Mutating a Minibinder against an Oscillibacter PPC Domain-Containing Protein

The target was a PPC domain-containing protein from unclassified Oscillibacter.

Target sequence: MDKAIARISRVLVLRLCRGEDIMGSIRAACEEHNIRAACIMSMVGSVQEAVFYDPRPDDSNPAGISYGDPLYVRYPAELISAHGEINILENGERSIHVHAAFADSEGRVSGGHLMGEGNKALNTVNIFIGIMDEVEFGVKYDPVLQAPCFCPREAKTT

Starting binder sequence: GYDPATLAKKTKEELRAELDRLIQGHVAAERAGDRPAEREFHRAAFRVGKALRKVLSPEERKGLVSDDDFLRKFVQQVRERAAQ

A model of the two together, with the target as the first chain:
Amino acid sequence: MDKAIARISRVLVLRLCRGEDIMGSIRAACEEHNIRAACIMSMVGSVQEAVFYDPRPDDSNPAGISYGDPLYVRYPAELISAHGEINILENGERSIHVHAAFADSEGRVSGGHLMGEGNKALNTVNIFIGIMDEVEFGVKYDPVLQAPCFCPREAKTT
Amino acid sequence: GYDPATLAKKTKEELRAELDRLIQGHVAAERAGDRPAEREFHRAAFRVGKALRKVLSPEERKGLVSDDDFLRKFVQQVRERAAQ
């Protein structure tokens, strides 16, 4: 287990208007405010469309899983739950990792790993992002999974 | 044709070229409002992108944690060209 204690210094709140892309808006806001480590605390609203993907069993991979094709929410839908993290990759690029759940007009719930675009607000989507201090969110190679994985590390103050 | 076994036989260069063509189709279908075509191109591009990621050098894979982030970079590049 990797662990670190962080401090939430501020909460960035976004209200997306009709037609704005959820993940693109988070990415733009993180660039504007130079956010390097954060948690997606919640999202709430409704969507015109959303796209996500989910794991399936796959014995050919060390993790025992692989990811299936993109899945699309049935329009219209409520965005009923979302959470995730924002971290910095080894190449210096920002990673925005969000899982989300949606309820369609018949109350069926679907969701998974939210894809980086194609997720558009219907009426509004409100997003609450906890900006984290005293921590770096990077990646570390996991030899069991044979892959880079999220790794929190306490950062020196000052 | 976008099954894993078929894609595994392709070179890195072939996969990059196929990915670029599929993303161009995806962006064009999005602009035309053709949802079925947009989603079909998106599925194919996601499969090709996964196959391409598996044949990247260790240096090229450094820091990559998701197939979606990898695919998004190619979509960004195509959109930038289309806007010129």
């Amino acid at each position: 287990m990797d662990k670190a204690i962080a401090r939430i210094s501020r909460v960035l709140v976004l209200r997306l208007c009709r037609g704005e892309d959820i993940m693109g808006s988070i990415r733009a806001a993180c660039e504007e405010h130079n956010i390097r480590a954060a948690c997606i605390m919640s999202m709430v609203g409704s969507v015109q469309e959303a796209v996500f993907y989910d794991p399936r069993p796959d014995d050919s991979n060390p993790a025992g899983i692989s990811y299936g094709d993109p899945l699309y929410v049935r329009y219209p839908a409520e965005l009923i739950s979302a959470h995730g993290e924002i971290n910095i990759l080894e190449n210096g690029e920002r990673s925005i990792h969000v899982h989300a759940a949606f309820a369609d007009s018949e109350g069926r719930v679907s969701g998974g790993h939210l894809m980086g675009e194609g997720n558009k607000a219907l009426n509004t989507v409100n997003i609450f992002i906890g900006i984290m201090d005293e921590v770096e969110f990077g990646v570390k190679y996991d030899p069991v999974l044979q892959a880079p994985c999220f790794c929190p590390r306490e950062a020196k103050t000052t | 044709g976008y099954d894993p076994a078929t894609l595994a036989k392709k070179t890195k260069e072939e996969l990059r070229a196929e990915l670029d063509r599929l993303i161009q189709g995806h962006v064009a279908a999005e602009r035309a409002g053709d949802r079925p075509a947009e989603r079909e191109f998106h599925r194919a591009a996601f499969r090709v992108g996964k196959a391409l990621r598996k044949v990247l050098s260790p240096e090229e894979r450094k820091g990559l944690v998701s197939d979606d982030d990898f695919l998004r970079k190619f979509v960004q590049q195509v959109r930038e060209r289309a806007a010129q």

All structures and all effects of mutation were inferred by computation, and none was measured.

1. For F46Y+S66G+K73Y, predicted affinity declined from that of the template, the best design so far. In binder helix 3, Y46 kept the phenylalanine's packing against target Y53, P70 and M115 and added a hydrogen bond to the target's G68 backbone. Loop residue 66 had little contact to lose, but in helix 4, Y73 gave up a salt bridge to target E93, which may have contributed.

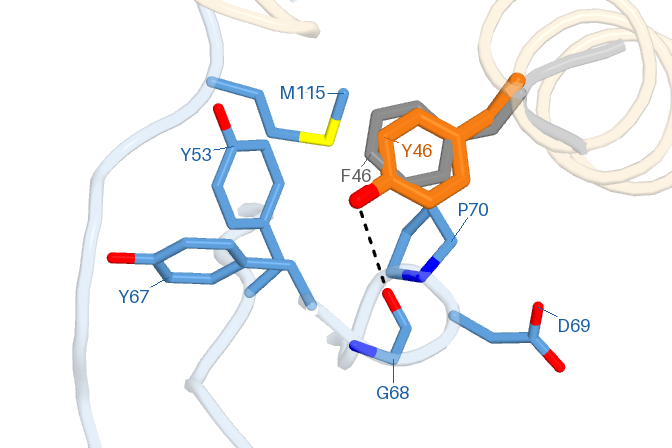
F46Y beside target Y53, P70 and M115, with the old side chain gray, the new one orange and target residues blue. In every panel, a dashed line is a polar contact in that particular model; the description keeps to bonds found in a majority of the models.

2. Modelling of R39Y+F46V+G63M indicated greatly impaired binding, with no reliable placement of the binder. In the template, R39 in helix 3 rested on target Y72, and the loop backbone at G63 hydrogen-bonded to target E90. Valine probably filled the space left by F46 poorly, although the three effects could not be separated.

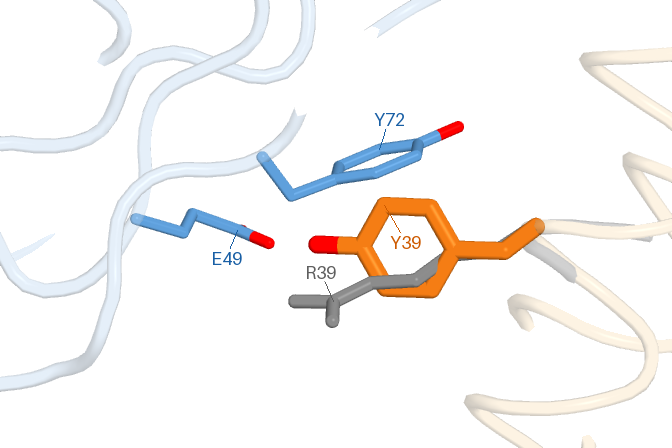
R39Y, overlaid on the template's pose, near target E49 and Y72.

3. With F46N+R47E+K50Q in helix 3, computed affinity fell far below the template's, and no dependable complex emerged. R47 had formed a salt bridge with target D69, which glutamate would be expected to repel. The variant also removed the F46 ring and the lysine that bonded to the target's Y67 backbone.

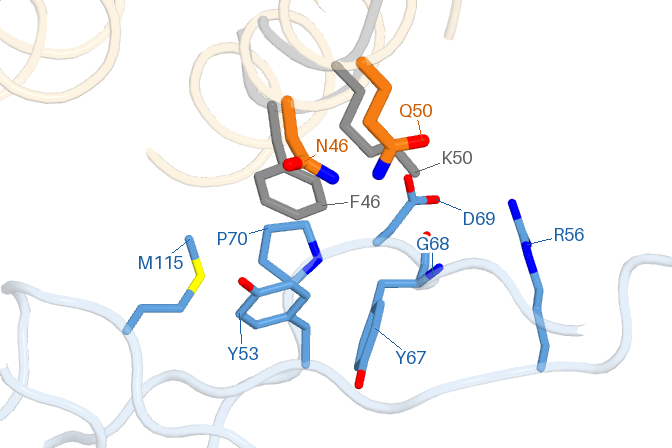
F46N and K50Q, overlaid on the template's pose, near target Y53, Y67 and P70.

4. K50H was predicted to destabilize the complex. Lysine had hydrogen-bonded to the backbone of target Y67, whereas histidine made no lasting contact. The shorter, stiffer side chain probably could not reach.

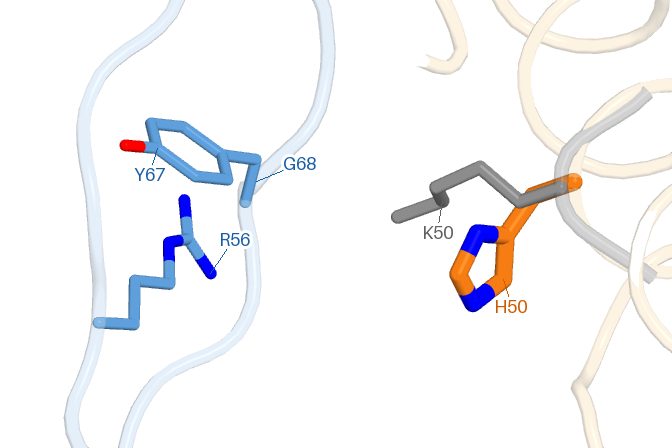
K50H near target R56, Y67 and G68.

5. The R39N+D67Q+D68E variant was predicted to bind about as well as the template, which was retained. N39 still lay against target Y72 and added a backbone hydrogen bond, while Q67 lost a marginal contact. In the same loop as Q67, E68 traded hydrogen bonds with target Y53 and G116 for one with H113 and stayed against M115. Gains and losses may have cancelled.

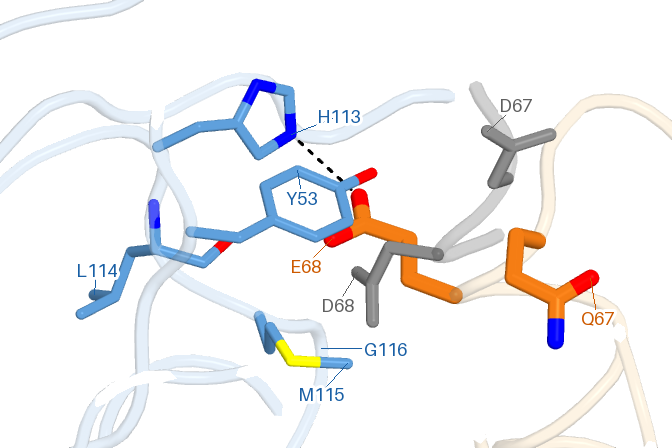
D68E and D67Q near target Y53, H113, M115 and G116.

6. For R39D, predicted affinity dropped steeply, and the binder found no convincing position. Since neutral asparagine had been tolerated in the previous variant, the acquired negative charge was a likelier cause than the loss of arginine. Repulsion from nearby target E49 was one possibility.

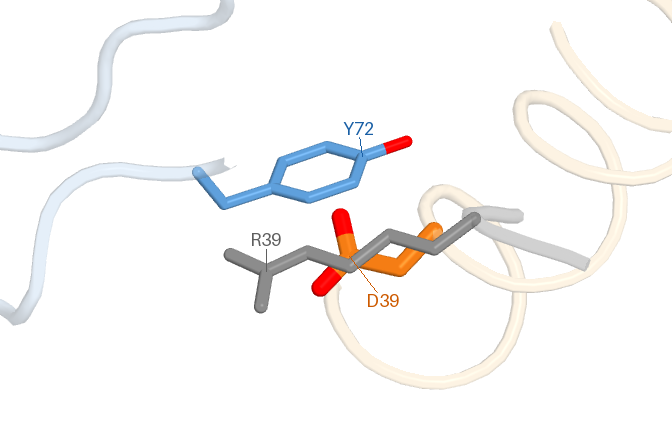
R39D beside target Y72.

7. Modelling of R39H indicated improved binding, and this variant became the template. Like arginine, histidine packed against target Y72, and its compact ring may have suited that aromatic neighbor. The other changes did not explain the gain: binder K62 left target E90, and binder E38 approached the like-charged target E49.

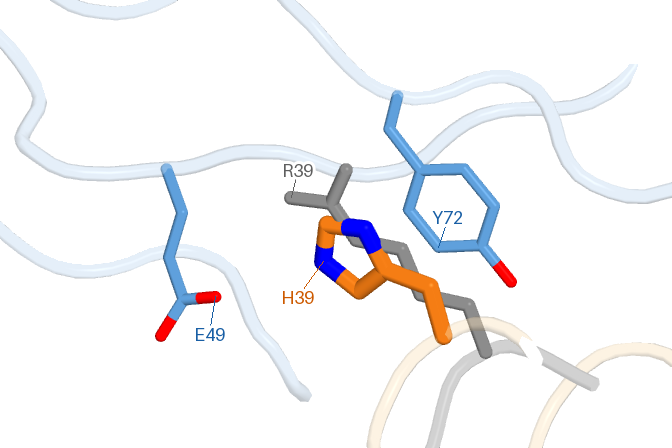
R39H beside target Y72 and E49.

8. With D68L in the binder's loop, computed affinity decreased. Aspartate had packed against target Y53 and M115 and hydrogen-bonded to the G116 backbone. Leucine lay against target Y53, Y67 and H113 but could not make that bond, and binder F46 lost contact with target M115. The site appeared to prefer a hydrogen-bond acceptor to added hydrophobic surface.

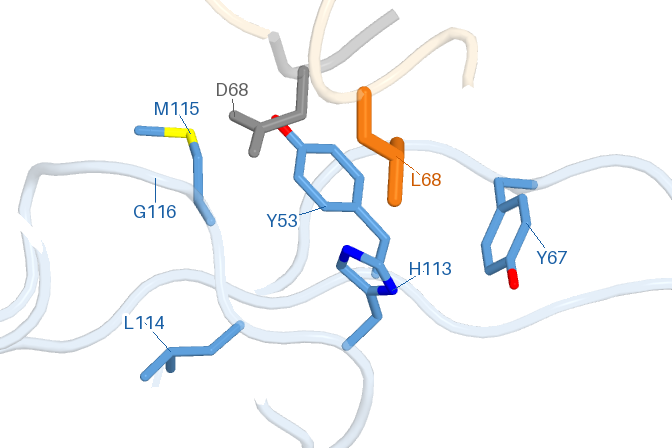
D68L among target Y53, Y67, H113, M115 and G116.

9. K62A+R72L+V75T was predicted to stabilize the complex, and all three mutations were carried forward. In the loop, A62 settled against target N91, which lysine had only grazed. In helix 4, L72 packed against target G116 and E117 and removed a positive charge from beside target R27, while T75 made less contact with E117 than valine had. Closer loop packing or reduced repulsion might have helped, but neither was tested alone.

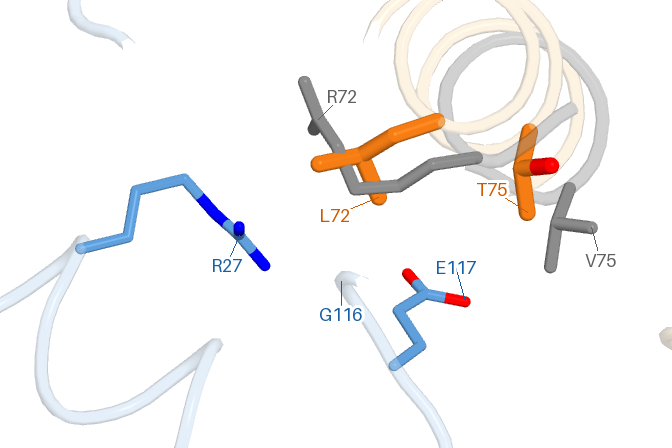
R72L and V75T near target R27, G116 and E117.

10. The R35K variant was predicted to bind more avidly than the template, and replaced it. In the earlier template, this helix 3 arginine had only brushed target E49, whereas lysine formed a salt bridge with it. The charge was unchanged, so better placement probably accounted for the gain. Binder R43 also gained contact with target P70.

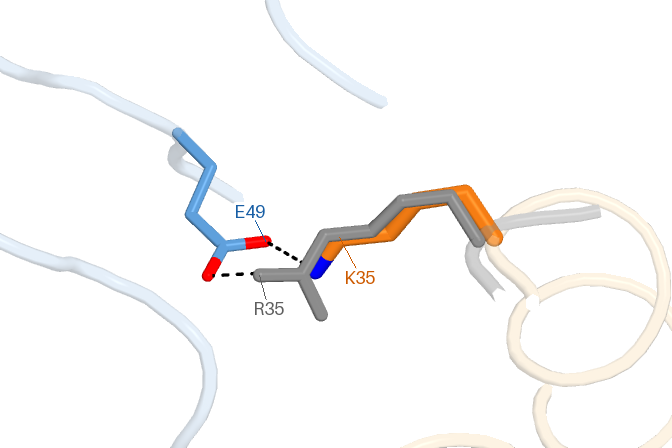
R35K beside target E49.

11. For R43Q, predicted affinity declined sharply, leaving no trustworthy pose. This helix 3 arginine had lain against target D69 and P70. Glutamine is shorter and neutral, so it presumably offered both less packing and less attraction to the acidic target loop.

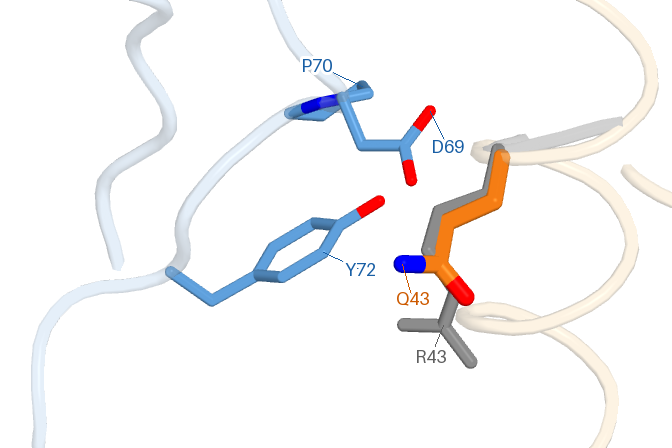
R43Q, overlaid on the template's pose, near target D69, P70 and Y72.

12. Modelling of R43K+F46V+L71A indicated severely impaired binding, without a well-defined complex. Lysine preserved the charge at 43, but valine and alanine removed bulk near target M115, which F46 had packed against and L71, in helix 4, had lightly touched. Whether lysine alone could replace R43 remained unknown.

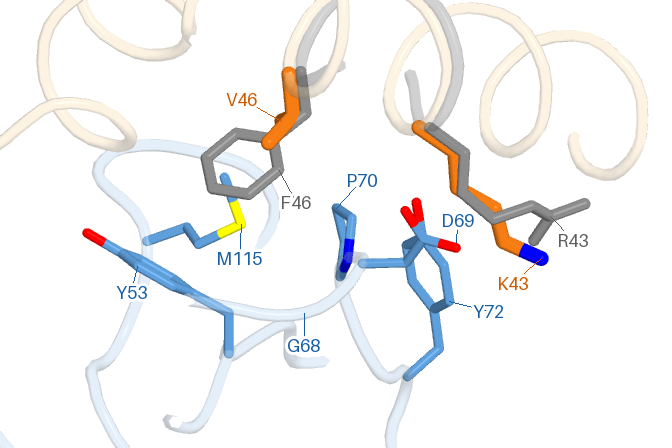
F46V and R43K, overlaid on the template's pose, near target Y53, D69, P70 and M115.

13. With H42Q+F70L+L72R, computed affinity increased, and the variant became the template. In helix 3, Q42 kept histidine's hydrogen bond to target Y72 and its contact with M115, but packed against Y72 instead of V51 and P70. Binder residue 70 made no persistent contact before or after. The restored R72 again lay near target R27, so that like-charge pairing was tolerable. Elsewhere, binder E30 formed a salt bridge with target K120, and binder S66 and D67 gained hydrogen bonds to target H113 and Y53. No single mutation could be credited.

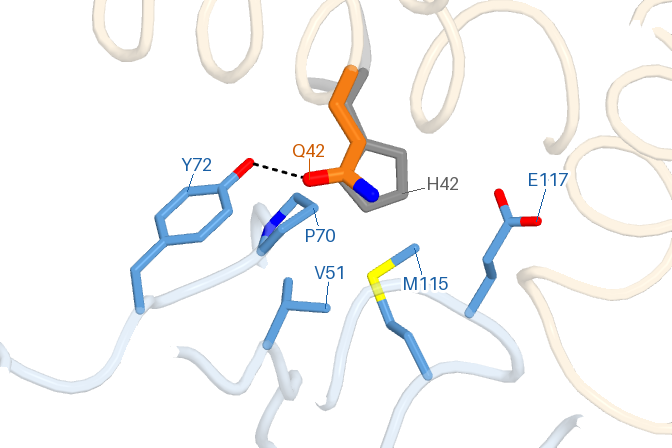
H42Q among target V51, P70, Y72 and M115.

14. Q42E was predicted to destabilize the complex strongly. Glutamate retained the contacts with target Y72 and M115, but binder S66 and D68 lost hydrogen bonds to target H113 and Y53, and binder R43 left target P70. As the shape of the side chain scarcely changed, a negative charge against this partly hydrophobic surface was the probable cause.

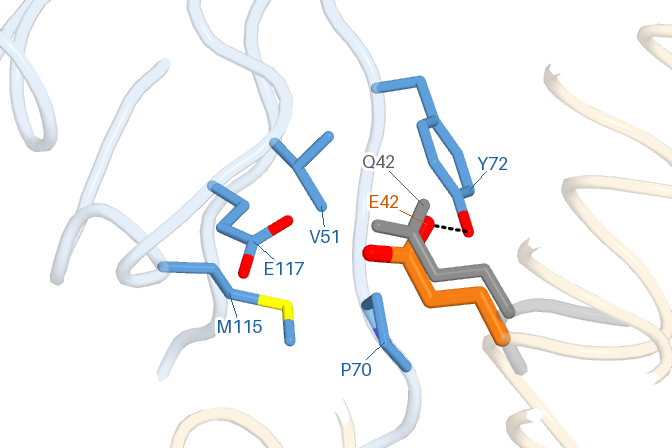
Q42E near target Y72, M115 and E117.

15. The R43M+F46D+K50A variant was expected to bind far less avidly than the template, and its position was unresolved. It removed two positive charges from helix 3, along with the K50 hydrogen bond to target Y67. It also put an acid where F46 had packed against target Y53, D69 and P70, probably repelling D69.

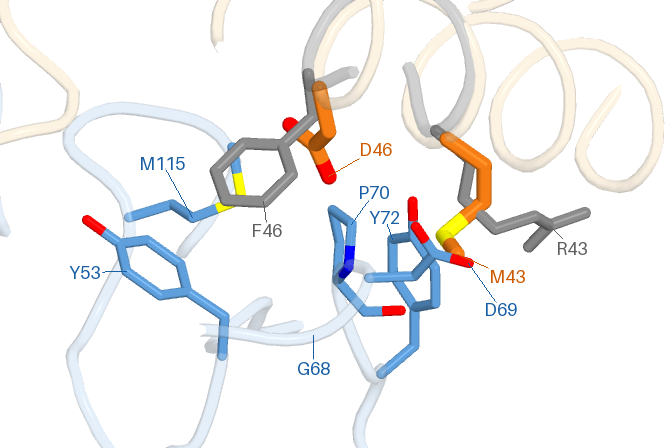
F46D and R43M, overlaid on the template's pose, near target Y53, D69 and P70.

16. For F46Y alone, predicted affinity declined. Tyrosine kept the packing against target Y53, D69 and P70 and again hydrogen-bonded to the G68 backbone, so the contacts did not explain the loss. The new bond may not have repaid the cost of removing water from the hydroxyl.

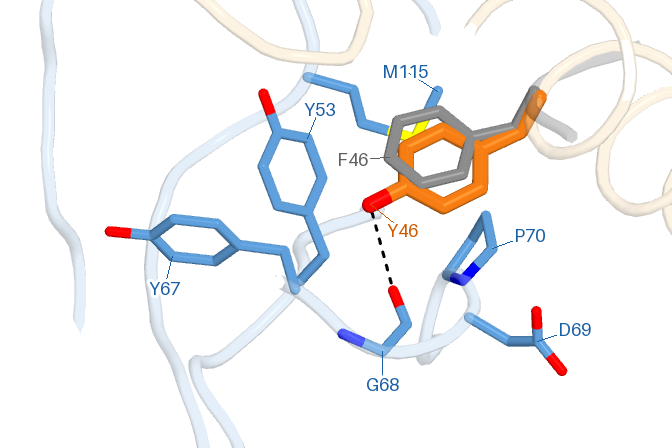
F46Y beside target Y53, G68, D69 and P70.

17. Modelling of Q42E+F46S+K50N indicated greatly impaired binding, and no credible pose was found. The variant combined the glutamate that had been costly alone with loss of the F46 ring. Asparagine at 50 was probably also too short to reach the backbone of target Y67.

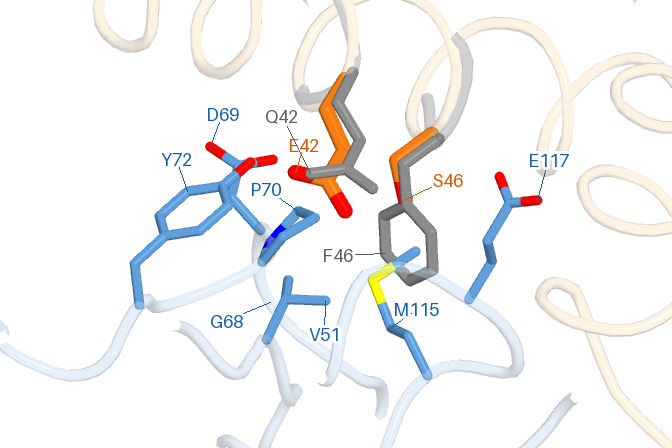
F46S and Q42E, overlaid on the template's pose, near target D69, P70, Y72 and M115.

The best design was variant 13, which differed from the start by R35K+R39H+H42Q+K62A+F70L+V75T. It had a confidently modelled interface and was predicted to bind far better than the starting binder.

Final binder sequence: GYDPATLAKKTKEELRAELDRLIQGHVAAERAGDKPAEHEFQRAAFRVGKALRKVLSPEERAGLVSDDDLLRKFTQQVRERAAQ

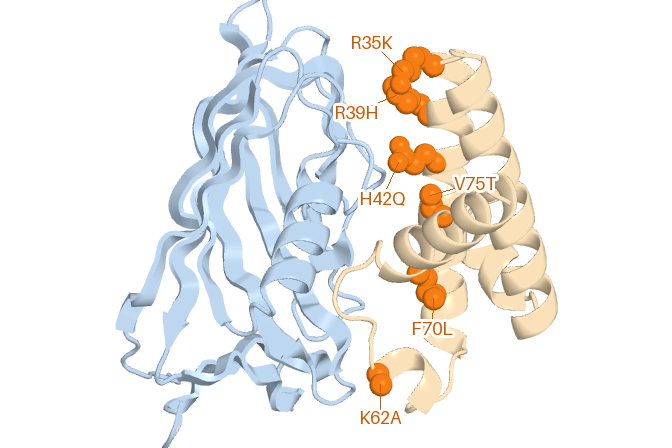
The final complex, with the target pale blue, the binder pale orange and the side chains that differ from the start as orange spheres.

Against this target, the predictions favored an interface built on binder helix 3. They preferred phenylalanine at 46 against target Y53 and P70, and histidine at 39 with a neutral hydrogen-bonding residue at 42 against target Y72. Long, positive side chains suited the rest of the helix: K35 for target E49, R43 for P70, R47 for D69 and K50 for the Y67 backbone. In the following loop, they favored a hydrogen-bond acceptor such as aspartate at 68, near target Y53 and G116. Salt bridges from binder E30, K73 and R79 to target K120, E93 and E117 completed the model, although none was tested alone.

The predictions most clearly disfavored acids at binder positions 39 and 42 and glutamine at 43, followed by tyrosine at 46, histidine at 50 and leucine at 68. Every variant with a small side chain at 46 also fared far worse, though always alongside other mutations.